Mutating an antibody Fv against a Chroococcidiopsis mobilization protein

The target is a Chroococcidiopsis mobilization protein, possibly just one domain: MKIEKQKKNNRVTVRFNDRDYTEVKKKAKKSNTTVAEYIERSALRRELPTPPTINQVLVYQNLGKARELTFTIRNTCKLYGDRTVPTTEIMSLLEAMENHIQAAGMEAYGLGKIRTNIETATKNKEEVA

The starting Fv, numbered sequentially along each chain, is: VH: EVQLVESGGGLVQPKGSLKLSCAASGFTFSDDAMNWVRQAPGKGLEWVARIYDKDDDYVTYYADSVKDRFTISRDDSQSMLYLQMNNLKTEDTAMYYCVRGYFDYWGQGTSVTVSS VL: DIQMTQSPASLSASVGETVTITCRASGNVYKQVAWFQQKQGKSPQLLVYNANKLADGVPSRFSGSGSGTQYSLKINSLQPEDFGSYYCQHNLSSPHTFGGGTKLEIK

This is the structural model for those sequences.
Amino acid sequence: MKIEKQKKNNRVTVRFNDRDYTEVKKKAKKSNTTVAEYIERSALRRELPTPPTINQVLVYQNLGKARELTFTIRNTCKLYGDRTVPTTEIMSLLEAMENHIQAAGMEAYGLGKIRTNIETATKNKEEVA
Amino acid sequence: EVQLVESGGGLVQPKGSLKLSCAASGFTFSDDAMNWVRQAPGKGLEWVARIYDKDDDYVTYYADSVKDRFTISRDDSQSMLYLQMNNLKTEDTAMYYCVRGYFDYWGQGTSVTVSS
Amino acid sequence: DIQMTQSPASLSASVGETVTITCRASGNVYKQVAWFQQKQGKSPQLLVYNANKLADGVPSRFSGSGSGTQYSLKINSLQPEDFGSYYCQHNLSSPHTFGGGTKLEIK
């Protein structure tokens, strides 16, 4: 079975400042390639990270709030020392934590509430096809 | 007796840097979260930053107004709290208080003035 | 982030009167609310923590109450030494935001 060599039918123009271009030329020479070939090979070997979606941001934020509530509970216990900690205080903090964990779970499944005035609701681009 | 004594305040130009210190005594410093709170002249209180103790992995939090410019840190062996302030703005002019994590004890404050 | 809206911004009252300062949180703070007194030229001092617990050494004429998003500080039988500024704060999680303050003048 033979693998056909694909034609290069697409052209892209990239501009560098003088300092950066000198560095790219040096790297291409070290690799014994043209500048164009060096750029092409480097781009194909590297994936750029995508920005997180708004749902992923909200998952992270809610889990962070829940984590800090564990600190609040621990520090409440430390504040009382040998004294009895009121059960209602601990139960209230556990409720707050549960609400943040539930909100994170809802965002992870795409069940979060409709968000108005959120300018970044689509900042993580979805593919058009 | 719990004591919190701030130092390191002064006059600094915009975009300058300053490091505040707080010496703690009279309690087990390493068991407590610590805060910085500031008050601009004639204004109200503004929480600036918090650092948790070792049990909570020394996690830090910052007010949005100082995030990426200020760094809270602690040295439990010396019972010291620090605030490194970079890229200072005139809006950072305030009395800075060292505050224990339960907000039950406050230092007397150290004054920072950011002026050209 | 949770904002604390404090009212009134200023208040005048006579010795012996009862006054109430209120604080509204923009979201449920689960009674994680503290109240502070600041006398002119001095550091703030804790009066109330966890909405309704008096700090050590605070006179019983001070009391805190509230739940959810609505909290109050009450000062019964106002004394001359009670003048100054009062602040609420939530401590549920960071940021630990303060209310805008209430200046209490005794007349």

Every structure and binding effect described here is predicted by computation, not measured.

We begin with D to N at position 31 of VH and Q to M at position 32 of VL. Predicted affinity increases, and this mutant becomes the parent sequence. VH 31 keeps its backbone hydrogen bond to target K78, while VL K53 gains a salt bridge to target E89. VL 32 still rests against target L93, which methionine may suit better than polar glutamine, though we cannot credit either mutation alone.

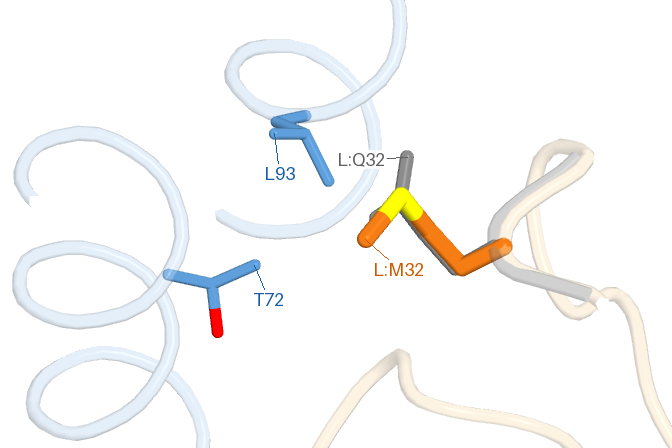
VL Q to M at position 32 beside target T72 and L93, with the old side chain gray, the new one orange and target residues blue. These views use one predicted model apiece and draw its polar contacts as dashes; the text goes by what most predictions agree on, which may be fewer bonds.

Next come Y to K at VH position 102 and N to W at VL position 91. Computed binding goes down, so the parent sequence stays. The tyrosine, in CDR-H3, lies against target N75 and L79; lysine keeps only L79, perhaps for lack of a broad ring. Tryptophan, like asparagine, merely grazes target T72.

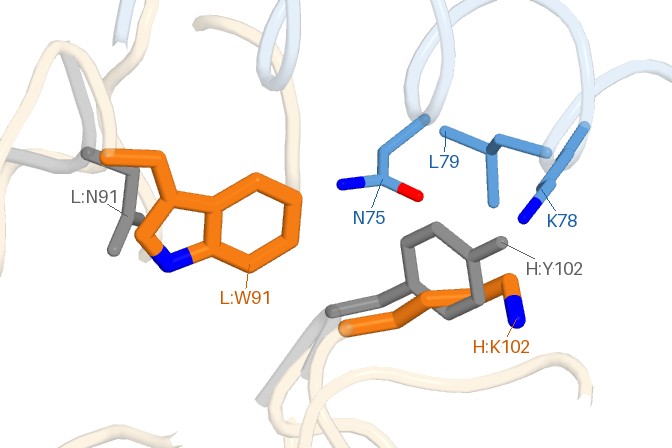
VH Y to K at position 102 and VL N to W at position 91, with target N75, K78 and L79.

Now take S to Y at position 93 and H to L at position 96, both in VL. Predicted affinity is essentially unchanged, and neither is kept. Serine touches target E68; tyrosine adds K65, L69 and a hydrogen bond to H100. Possibly offsetting that, VL 96 loses its faint contact with target E68, and VL S94 its backbone hydrogen bond to target K65.

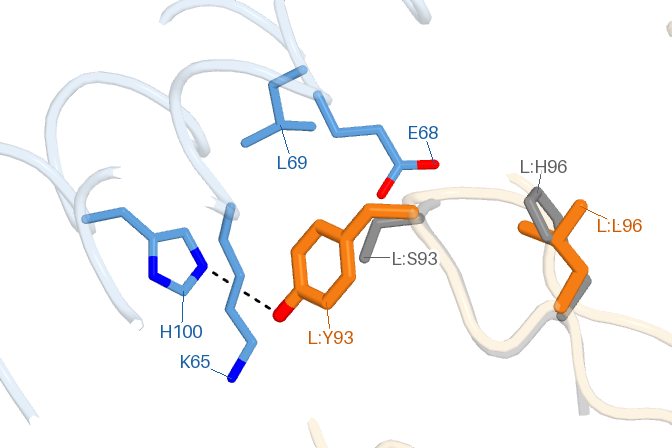
VL S to Y at position 93 and H to L at position 96, with target K65, E68, L69 and H100.

With D to S at VH position 57 and L to F at VL position 92, the modelled interface deteriorates sharply. We keep the parent sequence. Neutral serine cannot make aspartate's salt bridge to target R67. Phenylalanine holds target L69 and reaches A96, but the backbone hydrogen bond to T72 disappears, perhaps because the ring displaces the loop.

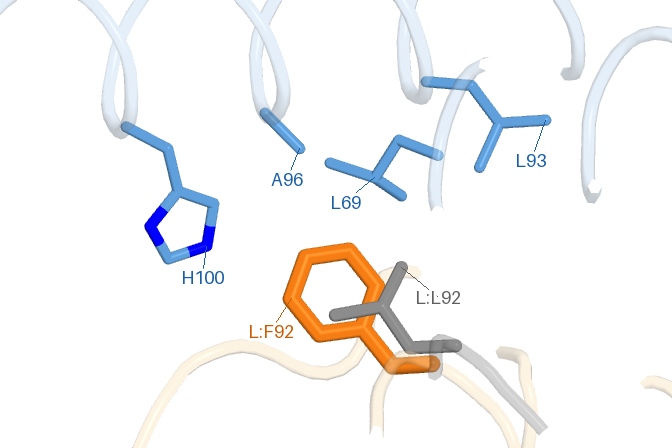
VL L to F at position 92, with target L69, L93, A96 and H100.

Another mutant pairs Y to R at VH position 52 with P to Y at VL position 95. Computed binding goes down steeply, and we discard it. VH Y52 both hydrogen-bonds to target E68 and leans on E68 and F71; arginine, despite a charge complementary to E68, retains only F71. VL 95 loses its slight touch on target K65, and removing proline may loosen CDR-L3.

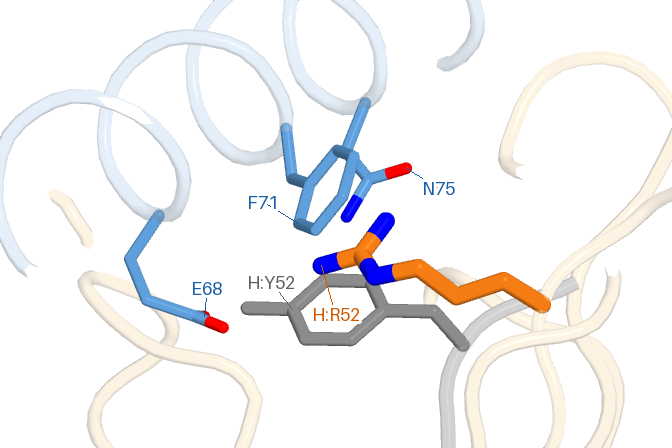
VH Y to R at position 52, with target E68, F71 and N75.

Consider D to Y at VH position 57 and Y to M at VL position 30. Predicted affinity decreases, leaving the parent sequence in place. The salt bridge from VH 57 to target R67 gives way to glancing contacts. VL Y30, in CDR-L1, covers target S92, E95 and A96 and hydrogen-bonds to N99, whereas methionine, lacking ring and hydroxyl, meets only S92 and L93.

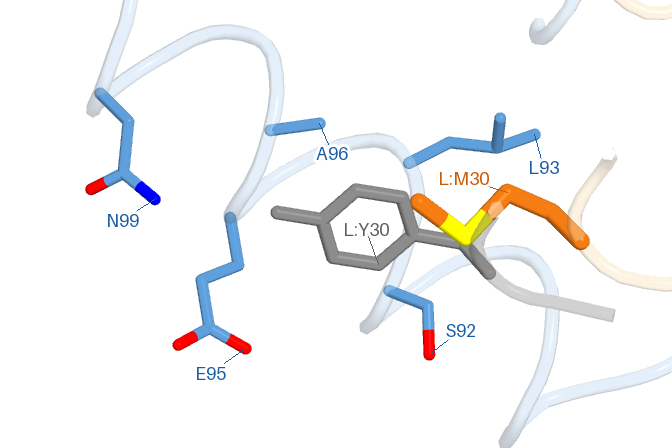
VL Y to M at position 30, with target S92, L93, E95, A96 and N99.

In VH, we try A to F at position 33 and Y to N at position 102. The modelled interface deteriorates, so both are dropped. Phenylalanine settles against target N75, which alanine only brushes. But asparagine makes no lasting contact, and VL Y49 also leaves target L79, suggesting that this hydrophobic patch needs a larger partner.

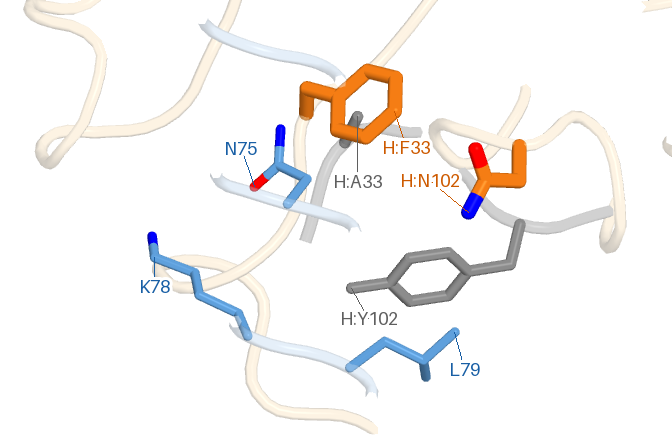
VH Y to N at position 102 and A to F at position 33, with target N75, K78 and L79.

Then come D to Y at VH position 56 and Y to R at VL position 30. Computed binding goes down, and the parent sequence stands. VH 56 trades its salt bridge with target R74 for hydrogen bonds to T70 and the F71 backbone. The arginine pairs with target E95 but misses N99. The Fv also shifts, breaking the salt bridges from VH D53 and D55 to target K78, which may outweigh the new bonds.

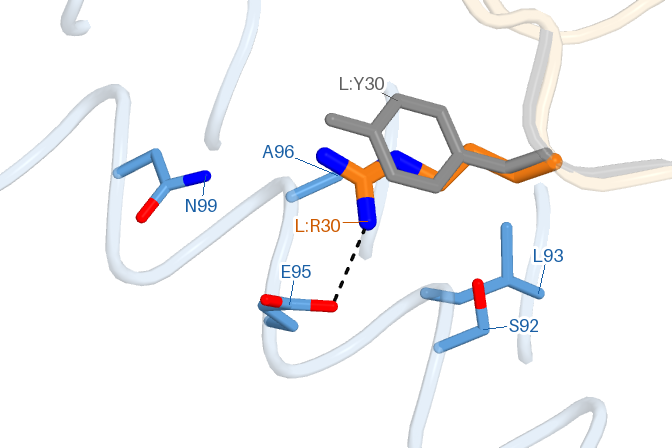
VL Y to R at position 30, with target S92, L93, E95, A96 and N99 and the old binder overlaid on the new pose.

For D to E at VH position 57 with L to D at VL position 92, predicted affinity decreases greatly. Neither carries forward. Glutamate preserves the salt bridge to target R67, so suspicion falls on VL 92. There aspartate hydrogen-bonds to target H100 but abandons L69 and T72, and a charge probably fits poorly among nonpolar neighbours.

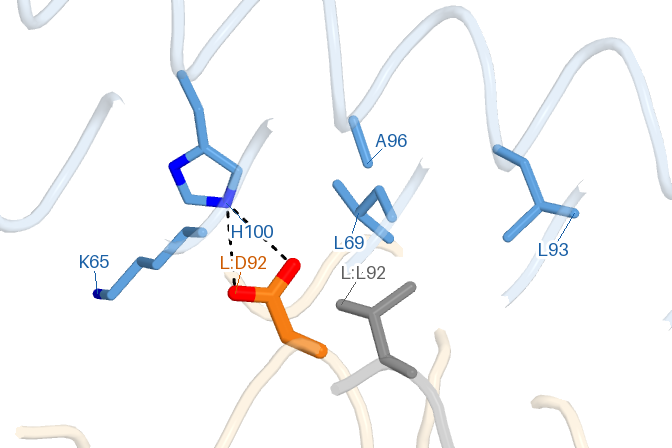
VL L to D at position 92, with target K65, L69, L93, A96 and H100.

Now we combine D to T at position 56 and Y to K at position 102 in VH. Computed binding goes down, and we set the mutant aside. This time lysine trades target N75 for a hydrogen bond to T76 and a salt bridge to E89. Threonine keeps target F71 but loses R74, and VH D57 releases target R67, so the new bonds apparently fail to compensate.

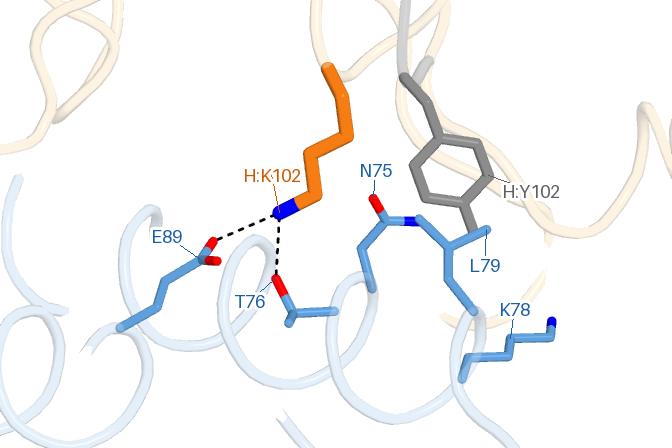
VH Y to K at position 102, with target N75, T76, K78, L79 and E89.

The next mutant reverts N to D at VH position 31 and adds S to L at VL position 93. Predicted affinity holds about level, so the parent sequence remains. VH 31 bonds to target K78 through the backbone either way. Leucine extends beyond target E68 to K65 and L69, but VH Y52 loses target E68 and VL S94 loses target K65, perhaps cancelling the gain.

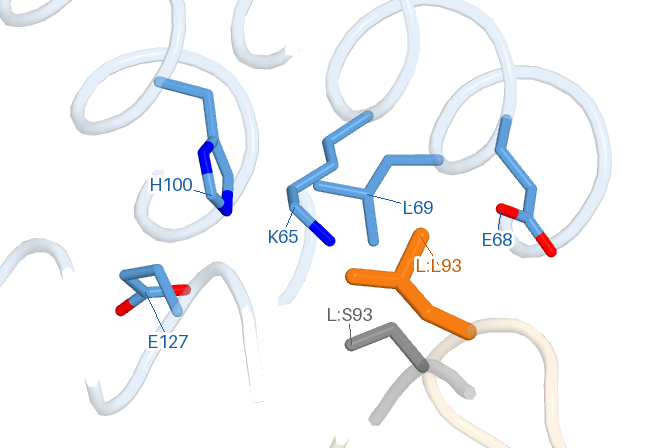
VL S to L at position 93, with target K65, E68, L69, H100 and E127.

Within VL, we make K to R at position 53 and S to I at position 93. The modelled interface improves, giving us a new parent sequence. Arginine keeps the salt bridge to target E89 and lies against P86 instead of Y80. Isoleucine adds target K65 and L69 to E68, although VL S94 again loses target K65. Leucine made the same contacts without a net gain, so arginine, isoleucine's shape or the accompanying reversion in that earlier mutant could explain the difference.

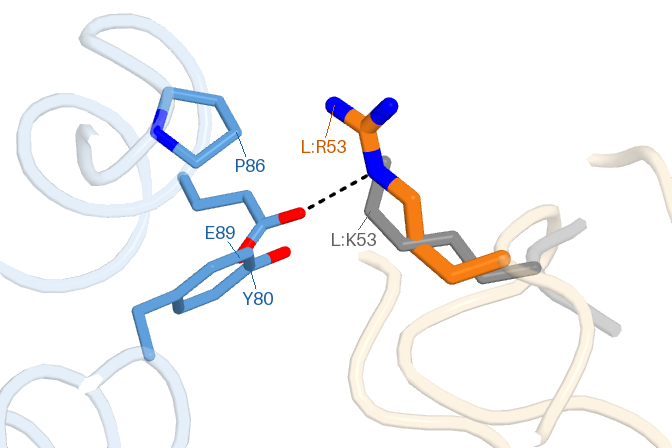
VL K to R at position 53, with target Y80, P86 and E89.

On this background come V to Y at VH position 59 and L to N at VL position 92. Predicted affinity decreases, and we keep neither. Tyrosine retains target F71 and adds R67, possibly crowding VH D57, whose salt bridge to that arginine breaks. Polar asparagine preserves the backbone hydrogen bond to target T72 but gives up leucine's contact with L69.

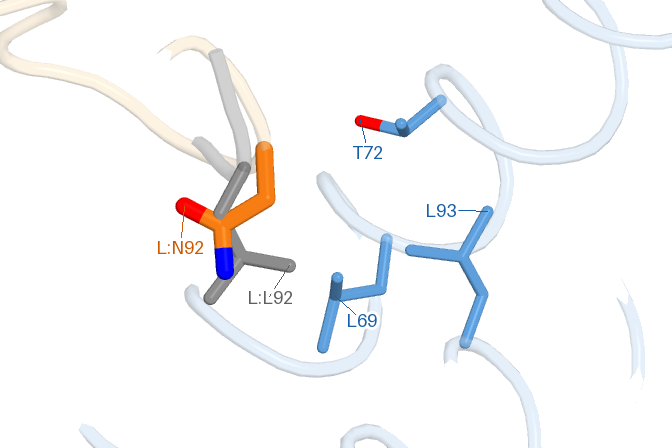
VL L to N at position 92, with target L69, T72 and L93 and the old binder overlaid on the new pose.

Next, VH receives R to N at position 50 and D to Y at position 56. Computed binding goes down markedly, so the parent sequence stays. VH 50 loses only a marginal contact with target N75. Tyrosine spreads over target R67, F71 and R74 and again hydrogen-bonds to T70 and F71, but cannot form aspartate's salt bridge. As before, VH D53 and D55 lose target K78, suggesting that the ring disturbs CDR-H2.

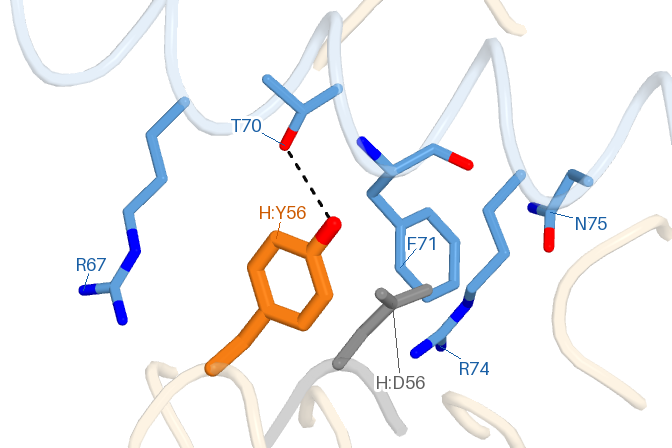
VH D to Y at position 56, with target R67, T70, F71, R74 and N75.

Take Y to V at position 52 and Y to L at position 102, both in VH. The modelled interface deteriorates badly, and the mutant is dropped. Leucine matches the tyrosine's current contacts with target N75, K78 and L79. Valine keeps target F71 but loses E68, and VH D55 loses target K78, making position 52 the likelier cause.

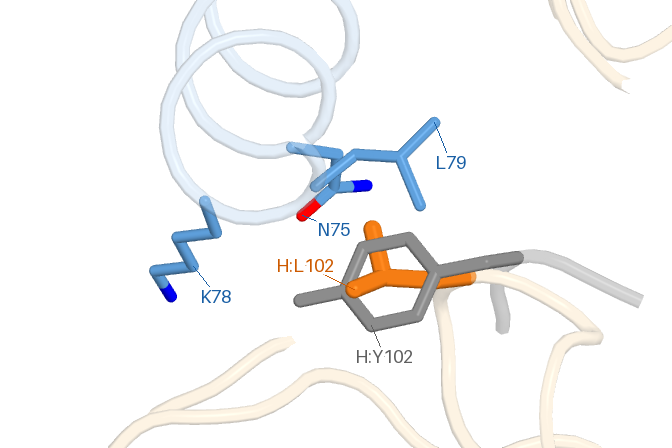
VH Y to L at position 102, with target N75, K78 and L79.

The best design carries VH N31 and VL M32, R53 and I93. Its modelled interface is confident, and its predicted affinity is far above the starting design's.

Its sequence is: VH: EVQLVESGGGLVQPKGSLKLSCAASGFTFSNDAMNWVRQAPGKGLEWVARIYDKDDDYVTYYADSVKDRFTISRDDSQSMLYLQMNNLKTEDTAMYYCVRGYFDYWGQGTSVTVSS VL: DIQMTQSPASLSASVGETVTITCRASGNVYKMVAWFQQKQGKSPQLLVYNANRLADGVPSRFSGSGSGTQYSLKINSLQPEDFGSYYCQHNLISPHTFGGGTKLEIK

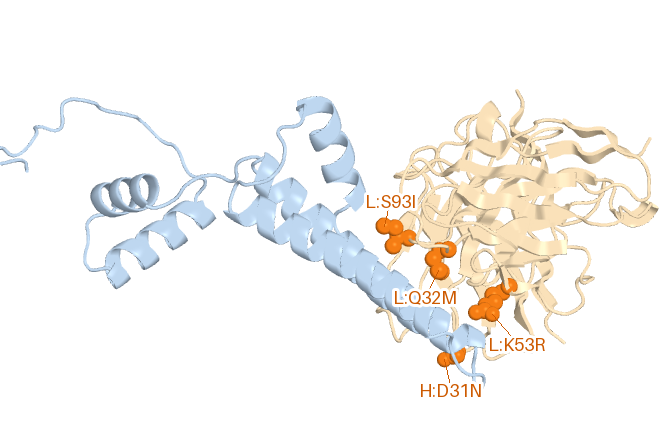
The whole final complex, with the target pale blue, the binder pale orange and side chains differing from the start as orange spheres.

So what does this target want? Our mutations come in pairs, so each preference is an inference. The predictions favor an acidic CDR-H2, with VH D53 and D55 facing target K78, D56 facing R74 and D57 facing R67. They favor tyrosine at VH 52 for target E68 and F71, at VH 102 for target N75 and L79, and at VL 30 for the target stretch from S92 to N99.

They also favor nonpolar, non-aromatic side chains at VL 32, 92 and 93, against target L93 and L69, and a positive charge at VL 53 for target E89. They argue against bulky rings at VH 56, 57 and 59, against polar or aromatic replacements for VL L92, and against buying new contacts at the expense of the CDR-H2 salt bridges.